The target is the DUF4879 domain-containing protein from Treponema lecithinolyticum.

Target sequence: MYGDAKPLTKVFIVGVISSEHPQWEIISGNMTQTKYHHGGDEMYIQTAEIGYGGKGTARLNGSLLELKQDPVSIVDNRNIIIGYYKIWNACGKQHGHFQYENQSIITPFYSYSVSLNII

Starting binder: MSSAAYRLNDDGNILLIVQELPEEILLQATFFGKRGSLKSYRARVPNDGDSLEEVAERFAEEAEKYRRAA

Folding the sequences together gives this model.
């Protein structure tokens, strides 16, 4: 039974890492722009979502990004999945405007989005 | 959501996800490896009642050893 399944209620950006900045830059909820420049051969953005959503759509400068790896489940203390961390592959892309959106697959079916200017 | 669900090691190059269950702690470290590719290192350890801070610090040290060896 999916009685404990929760709808998607939040998406957010965890951090950015790249060849030009090989330390994770953690993104707080009020940041609209990265503090550090990112670029080079490899760049990754990690997002998180709370609740059950679809696959999600991540874009950098309008171009669709693919997952780098299988999502990591977020679990509660009963080992029930309550969300996911996802890493998006932006290798070979220019810095710019990152957008992520997802829609709940559990009622209510609201959509959530977040964006970040990667400099 | 609380930033307590994830944290950085001291050098900031390893992102740690630490998830506590009654009998075990689930751990993942994500970082650039020696050759510049993104890598993950995962572990599951018994939950012996140690603070999550201590568990995370020990795991970060193991992940750093793995990163240097990879």
């Amino acid at each position: 039974m999916y009685g404990d399944a929760k709808p998607l209620t939040k998406v957010f950006i965890v951090g950015v890492i790249s060849s030009e900045h090989p330390q994770w830059e953690i993104i707080s909820g009020n940041m609209t722009q990265t503090k550090y420049h990112h670029g080079g051969d490899e760049m990754y953005i990690q997002t998180a979502e709370i609740g059950y959503g679809g696959k999600g759509t991540a874009r950098l400068n309008g171009s669709l990004l693919e997952l780098k790896q299988d999502p990591v489940s977020i679990v509660d203390n009963r080992n029930i999945i309550i969300g996911y961390y996802k890493i998006w592959n932006a290798c070979g892309k220019q810095h710019g405007h990152f957008q992520y959106e997802n829609q709940s697959i559990i009622t209510p079916f609201y959509s959530y989005s977040v964006s970040l200017n990667i400099i | 959501m609380s930033s307590a669900a994830y944290r950085l090691n001291d050098d900031g190059n390893i992102l740690l996800i630490v998830q506590e269950l009654p009998e075990e702690i689930l751990l993942q470290a994500t970082f650039f490896g020696k050759r510049g590719s993104l890598k993950s290192y995962r572990a599951r350890v018994p939950n012996d009642g140690d603070s999550l801070e201590e568990v995370a610090e020990r795991f970060a040290e193991e992940a750093e050893k793995y990163r240097r060896a990879a």

Binding was never measured: every structure and outcome here is a computed prediction.

The first variant swaps Ala5 to Thr, Asn13 to Ser and Leu15 to Glu in the binder. Leu15 rests on the target's Trp24, while the other two only graze the target. Would the prediction favor keeping these swaps?

Result: No, predicted binding declines sharply, so the starting binder remains the best design so far. Glu15 still meets Trp24, but binder Tyr6 loses the target's Phe12. A charged side chain is probably a poor cover for an aromatic ring, though the other swaps may contribute.

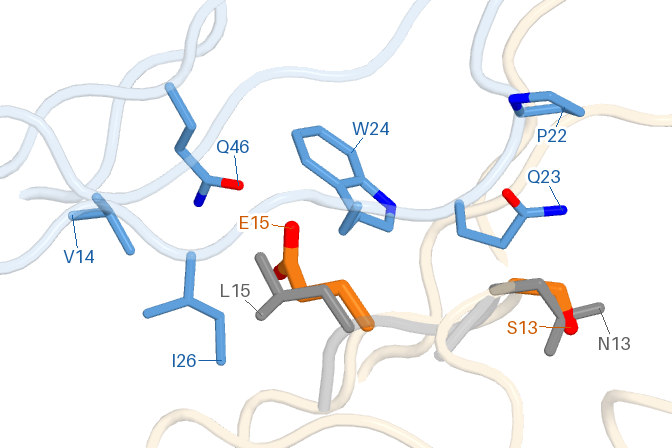
Leu15 to Glu and Asn13 to Ser near the target's Pro22, Gln23 and Trp24, with old side chains gray, new ones orange and target residues blue. Each close-up shows one of several predicted models, with close polar atoms joined by dashes; the text follows the consensus of the predictions, so the two can differ.

Now take Ile14 to Pro and Phe32 to Lys. Loop residue Ile14 brushes the target's Trp24, and Phe32, in strand 3, lies against its Ile17, Ser18, Pro22, Glu42 and Tyr44. Is this variant predicted to bind more strongly or more weakly?

Result: Far more weakly, with no reliable placement on the target. Lysine may suit this partly nonpolar patch badly, or proline may distort the loop.

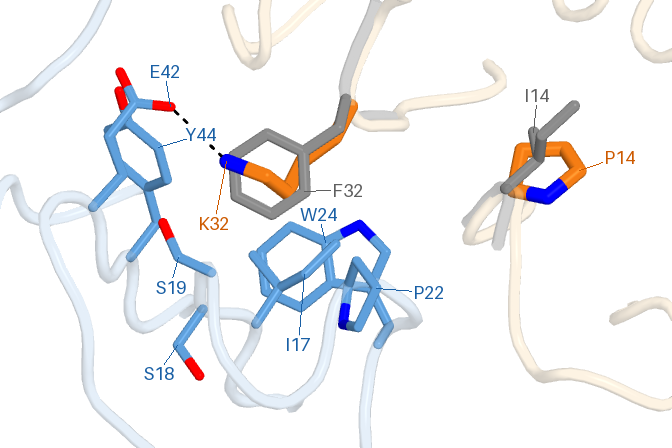
Phe32 to Lys and Ile14 to Pro, with the target's Ile17, Pro22, Trp24 and Tyr44.

Another variant combines Tyr6 to Trp, Leu8 to Pro and Phe32 to Met. In strand 1, Tyr6 covers the target's Phe12, Val14, Ile26 and Tyr85, and Leu8 its Trp24 and Ile26; Phe32 occupies the patch around Pro22. Does the modelled binder become less sticky?

Result: Yes, much less. Trp6 loses the target's Ile26, Pro8 its Trp24, and Met32 its Glu42 and Tyr44. Proline lacks a backbone hydrogen-bond donor and may disrupt the strand, but no swap is tested alone.

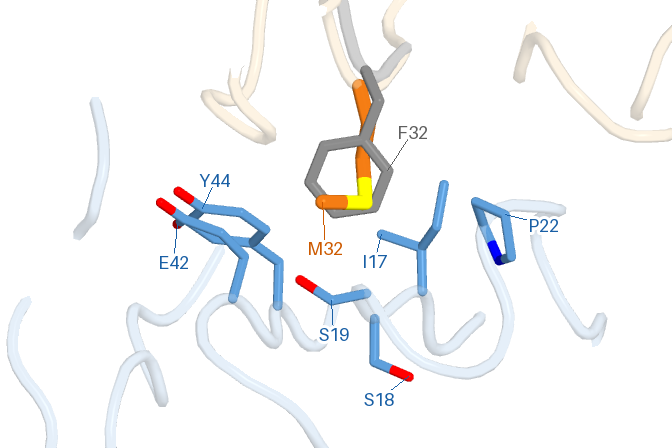
Phe32 to Met among the target's Ile17, Ser18, Pro22, Glu42 and Tyr44.

Consider Tyr6 to Lys with Gly12 to Leu. Tyr6 lies on the target's Phe12 patch, and loop residue Gly12 forms a backbone-to-backbone hydrogen bond with its Trp24. Would adopting them help predicted binding?

Result: No, it falls steeply, and no dependable bound arrangement emerges. Lysine brings charge to a hydrophobic surface, and leucine may resist a bend that glycine allows.

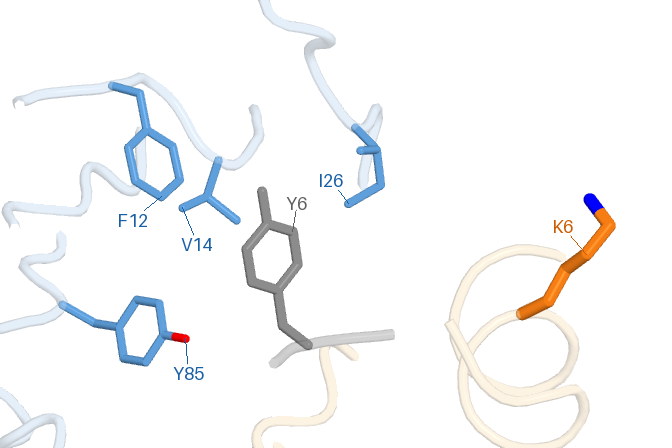
Tyr6 to Lys, overlaid on the earlier design's pose, beside the target's Phe12, Val14, Ile26 and Tyr85.

Suppose the swaps are Tyr6 to Ile and Phe31 to Glu. Tyr6 spans the Phe12 patch, whereas Phe31 only skims the target's Trp24. Is predicted binding stronger or weaker than in the best design so far?

Result: Much weaker. Ile6 hardly reaches the patch and Glu31 has no lasting contact. Gains elsewhere, including a hydrogen bond from binder Ser2 to the target's Val75 backbone, do not compensate. Isoleucine seems too short to replace the ring.

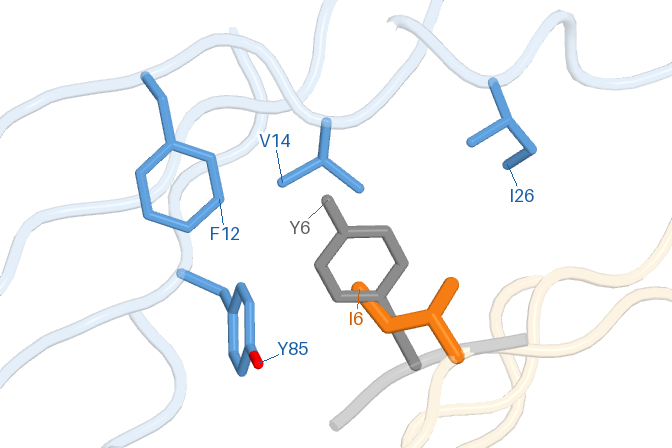
Tyr6 to Ile facing the target's Phe12, Val14, Ile26 and Tyr85.

In strand 2, Leu15 sits on the target's Trp24 and Leu21 against its Asn77 and Asn79. With Leu15 to Trp and Leu21 to Thr, is the binder expected to lose stickiness?

Result: Yes, a great deal, and its position on the target becomes uncertain. Tryptophan may crowd Trp24, or threonine may be too short, but no trustworthy contacts are available to decide.

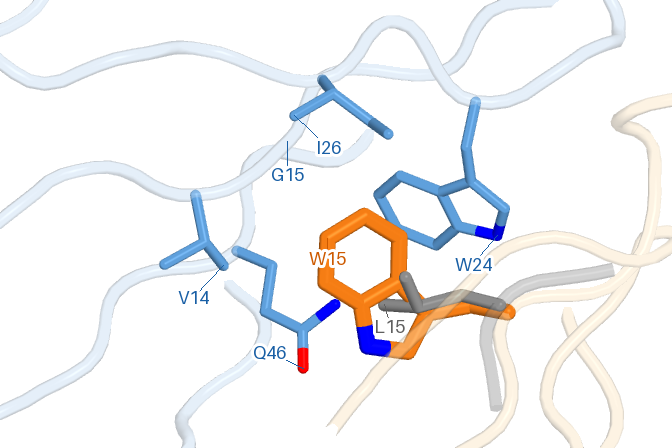
Leu15 to Trp near the target's Val14, Trp24, Ile26 and Gln46.

The binder's Gly12 bonds to the target's Trp24 backbone, and its Leu26 lightly touches the target's Val75. Would Gly12 to Ile and Leu26 to Thr be worth keeping for predicted binding?

Result: No, it drops heavily. Ile12 keeps the bond and reaches the target's Ile26, but Thr26 has no stable contact, and binder Tyr6 loses the target's Phe12, Ile26 and Tyr85. The added bulk may push strand 1 off its patch.

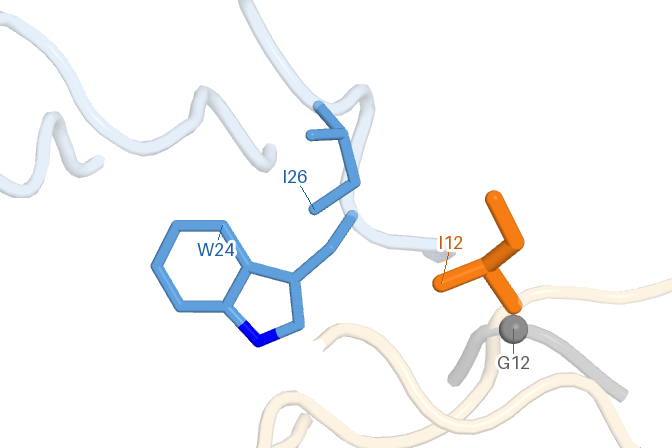
Gly12 to Ile beside the target's Trp24 and Ile26.

This variant carries Leu8 to Tyr, Gln28 to Leu and Phe31 to Leu. Leu8 contacts the target's Trp24 and Ile26, Gln28 grazes its Gln69 and Val72, and Phe31 brushes Trp24. Is it a stronger or weaker binder in the prediction?

Result: Far weaker. Leu28 settles on the target's Val72 and Tyr85, but Tyr8 and Leu31 make no consistent contact, and Tyr6 loses most of its patch. New hydrophobic contact apparently cannot repay the loosening of strand 1.

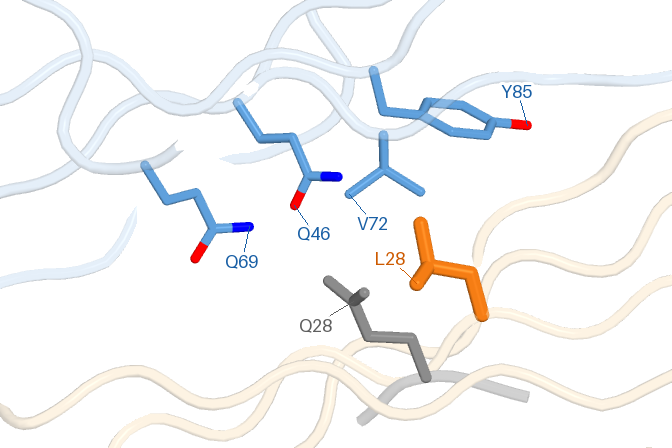
Gln28 to Leu with the target's Gln46, Gln69, Val72 and Tyr85.

Try Leu8 to Trp, Glu20 to Tyr and Gly36 to Asn. Leu8 leans on the target's Trp24 and Ile26, while Glu20 and Gly36 just reach its Asn77 and Glu42, respectively. Does predicted stickiness decrease?

Result: Yes, greatly, and the binder finds no convincing pose. As with tyrosine, a large ring may fit poorly at position 8, though both variants carry other swaps.

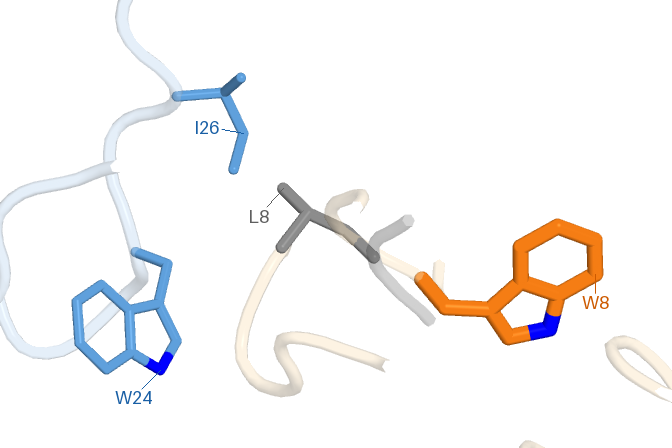
Leu8 to Trp next to the target's Trp24 and Ile26.

Leu21 meets the target's Asn77 and Asn79, Thr30 rests on its Trp24 and bonds to it through the binder backbone, and Ser37 skims its Glu42. If Leu21 to Val, Thr30 to Ala and Ser37 to Phe were adopted, would predicted binding benefit?

Result: No, it declines severely, leaving the pose in doubt. Valine, like threonine earlier, may lack the reach needed at position 21, but the cause cannot be isolated.

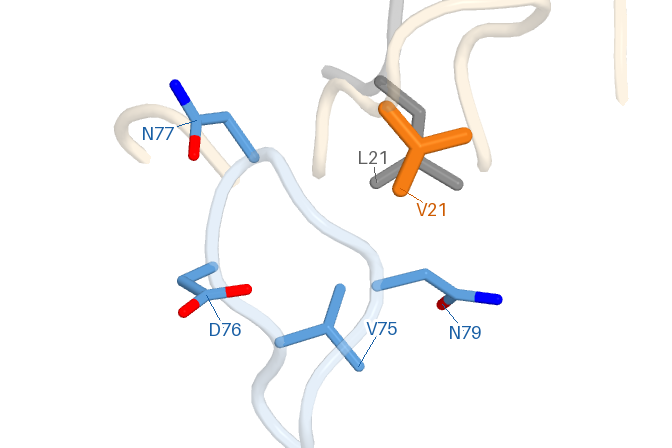
Leu21 to Val, superimposed on the earlier design's pose, near the target's Val75, Asp76, Asn77 and Asn79.

Gln19, in strand 2, touches the target's Val75 and hydrogen-bonds to the backbone of Ser73 and Val75; Leu21 lies by its Asn77 and Asn79. Do Gln19 to Met and Leu21 to Tyr strengthen or weaken predicted binding?

Result: Neither; it is about on par, and the starting binder stays. Met19 trades the hydrogen bonds for contact with the target's Val72 and Ile74, while Tyr21 lies against Val75 and bonds to its backbone. Tyrosine plausibly takes over part of glutamine's job.

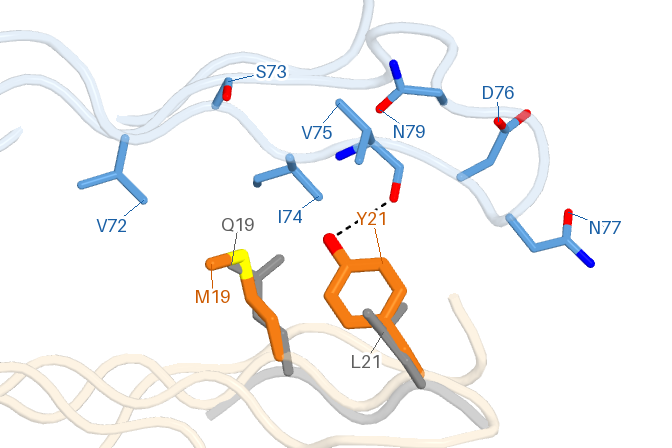
Gln19 to Met and Leu21 to Tyr along the target's Val72, Ser73, Ile74 and Val75.

Take Ile14 to Met, Leu27 to Phe and Thr30 to Leu. Ile14 grazes the target's Trp24, Leu27 has no regular target contact, and Thr30 both touches and bonds to Trp24. Is the modelled binder less sticky?

Result: Yes, far less. Leu30 keeps the backbone bond but shifts its side chain from Trp24 to the target's Ile87, while Met14 and Phe27 add nothing. Leucine may be too bulky here, or Phe27 may disturb the binder's fold.

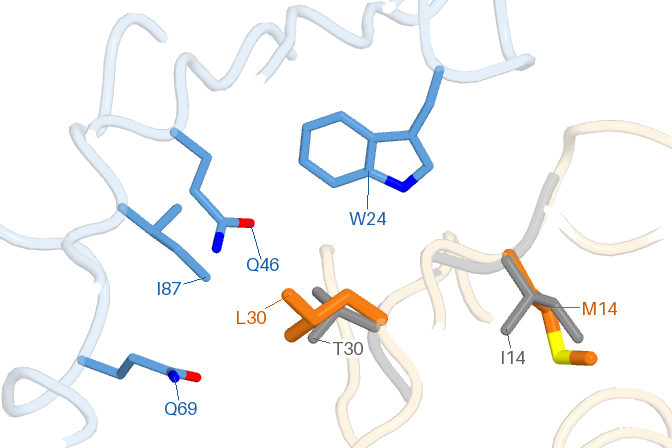
Thr30 to Leu and Ile14 to Met, with the target's Trp24, Gln46, Gln69 and Ile87.

Leu15 covers the target's Trp24, and Ser40, in strand 4, hydrogen-bonds to its Gln69. Would the prediction support keeping Leu15 to Tyr and Ser40 to Asn?

Result: No, modelled binding declines greatly. Asn40 preserves the bond and Tyr15 spreads across the target's Val14, Trp24, Ile26 and Gln46, but binder Tyr6 loses Phe12 and Val14. The new ring seems to compete with Tyr6 for space.

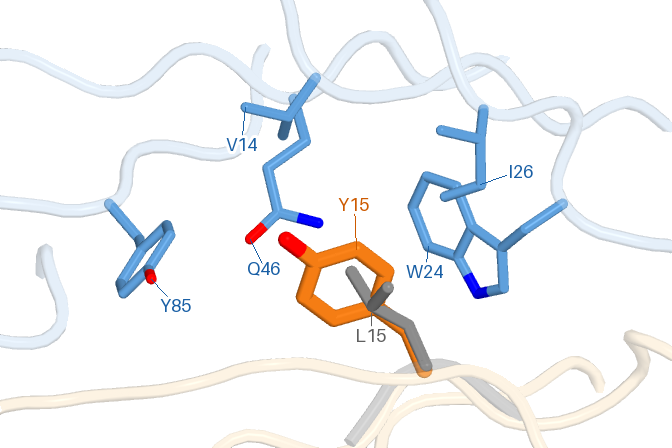
Leu15 to Tyr among the target's Val14, Trp24, Ile26, Gln46 and Tyr85.

Here the swaps are Asn13 to Gln, Gln19 to Asn and Leu21 to Met. Asn13 skims the target's Pro22 to Trp24, Gln19 bonds to its Ser73 and Val75 backbone, and Leu21 meets its Asn77 and Asn79. Is predicted binding stronger or weaker?

Result: Much weaker. Asn19 bonds only to Ser73, Met21 touches Val75 and Asn79, and binder Thr30 loses its packing against Trp24. Asparagine is probably too short to reach Val75, and methionine cannot supply the missing bond as tyrosine did.

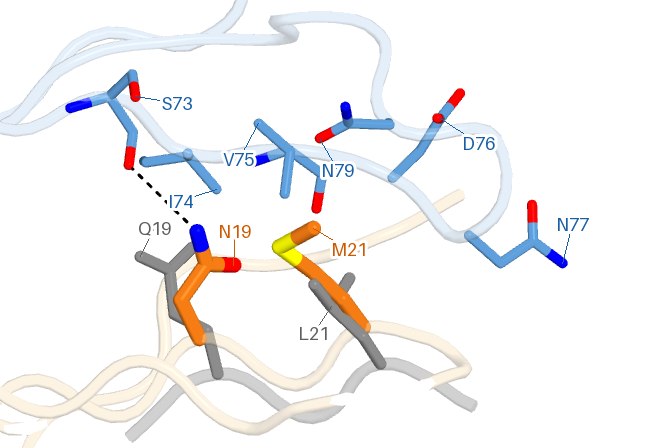
Gln19 to Asn and Leu21 to Met beside the target's Ser73, Val75, Asn77 and Asn79.

Phe31 makes only glancing contact with the target's Trp24, as does Ser37 with its Glu42. With Phe31 to Gly and Ser37 to Arg, does the binder become less sticky in the prediction?

Result: No, it becomes stickier, and this variant is now the best design so far. Both contacts remain marginal, so they do not explain the gain. Arginine may be attracted to the negative Glu42, but neither swap is tested separately.

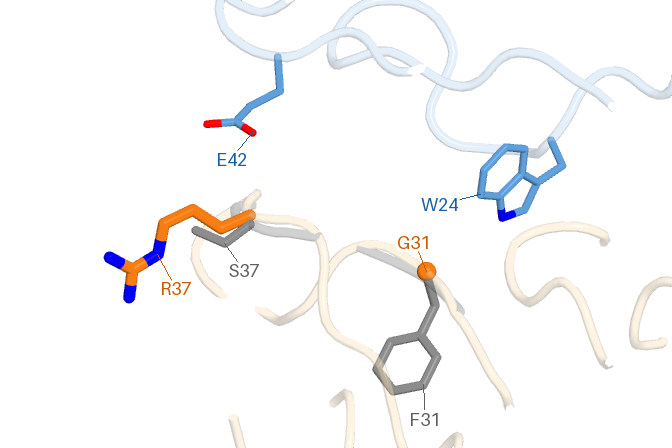
Ser37 to Arg and Phe31 to Gly, with the target's Trp24 and Glu42.

Building on that design, consider Leu8 to Arg, Glu24 to Arg and Phe32 to Leu. Leu8 touches the target's Trp24 and Ile26, binder Glu24 has no settled contact, and Phe32 fills the Pro22 patch. Are they worth adopting for predicted binding?

Result: Yes, it improves, and all three carry forward into the best design so far. Arg8 keeps leucine's contacts and adds a hydrogen bond to the target's Trp24 backbone. Leu32 retains the patch except Glu42, and Arg24 stays clear of the target. Binder Met1 and Ser2 gain backbone bonds to the target's Asn77, although Tyr6 loses Ile26. Arginine's flexible stem and polar tip plausibly suit position 8, but the credit is shared.

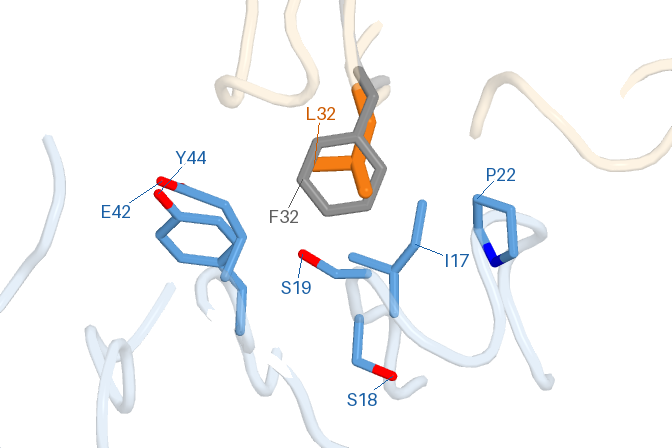
Phe32 to Leu against the target's Ile17, Ser18, Pro22 and Tyr44.

Leu52 and Glu54 lie in the binder's helix, without sustained target contact. Is a variant with Leu52 to Ile and Glu54 to Asp predicted to be stronger or weaker?

Result: Neither, about level, so it is not adopted. Both residues stay off the interface, which probably explains the small effect, although Met1 loses its bond to the target's Asn77.

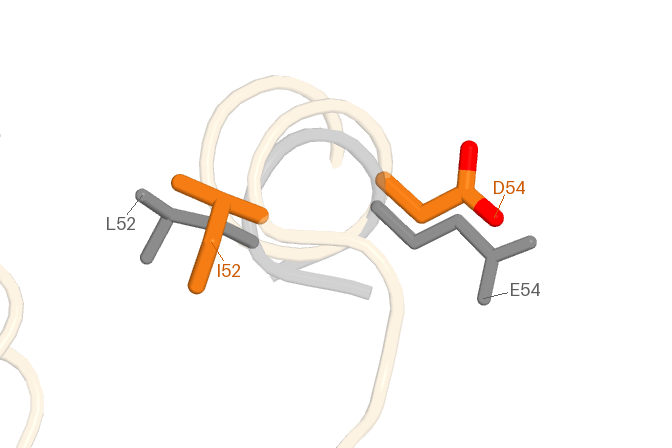
Leu52 to Ile and Glu54 to Asp, with no target residue near enough to draw.

Thr30 rests on and bonds to the target's Trp24, while Ser51 and Ala70 sit in loops off the interface. Do Thr30 to Ser, Ser51 to Pro and Ala70 to Val reduce predicted stickiness?

Result: No, it is about equal, and the best design so far stands. Ser30 keeps the backbone bond but loses the packing, and binder Gln28 gains contact with the target's Val72. Threonine's methyl group appears dispensable here.

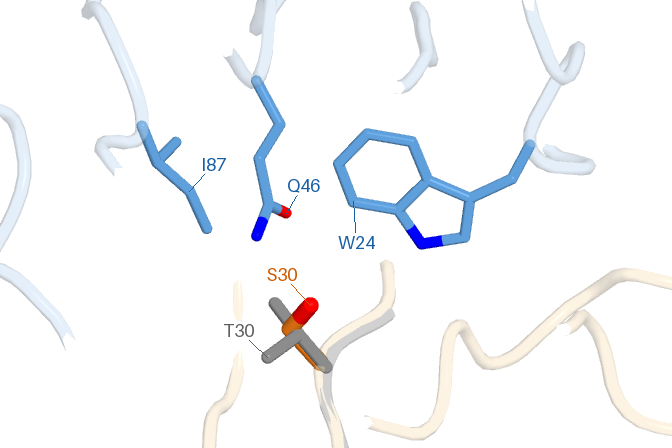
Thr30 to Ser near the target's Trp24, Gln46 and Ile87.

The overall best design carries Leu8 to Arg, Glu24 to Arg, Phe31 to Gly, Phe32 to Leu and Ser37 to Arg. It is predicted to bind better than the starting binder, with a confidently modelled interface.

Final sequence: MSSAAYRRNDDGNILLIVQELPERILLQATGLGKRGRLKSYRARVPNDGDSLEEVAERFAEEAEKYRRAA

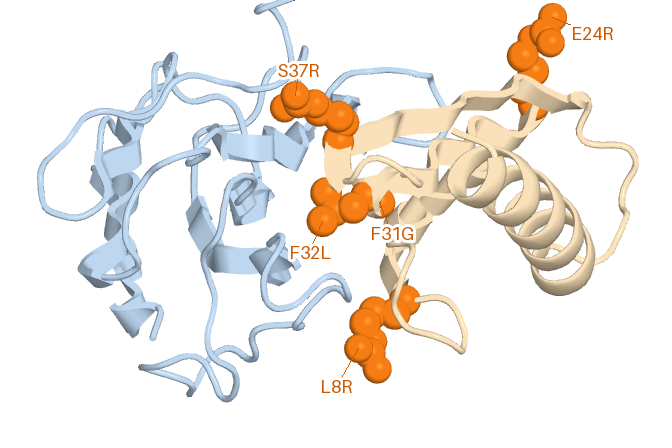
The final complex, with the target pale blue, the binder pale orange and side chains that differ from the start as orange spheres.

The predictions favor a binder that surrounds the target's Trp24, with arginine at position 8 for packing and hydrogen bonding, glycine at 12 bonding through its backbone, leucine at 15, and threonine or serine at 30. They favor tyrosine at 6 over the target's Phe12, Val14 and Tyr85, with binder Ile17 also against Tyr85.

Along the target's Ser73 to Asn77, they favor hydrogen-bond partners: Gln19, or Tyr21 paired with Met19, and the binder's first residues. On the other side, hydrophobic Leu32 covers the target's Ile17, Pro22 and Tyr44, Leu38 meets its Tyr44, Lys68 and Ile87, and Ser40 bonds to its Gln69.

Since every variant combines swaps, the warnings are tentative. The predictions disfavor replacing Tyr6, adding bulk at 12 or 30, large rings at 8 or 15, proline in strand 1, short side chains at 19 or 21, and charge at 15 or 32. They especially disfavor new contacts that come at the cost of Tyr6's hold on the target's Phe12.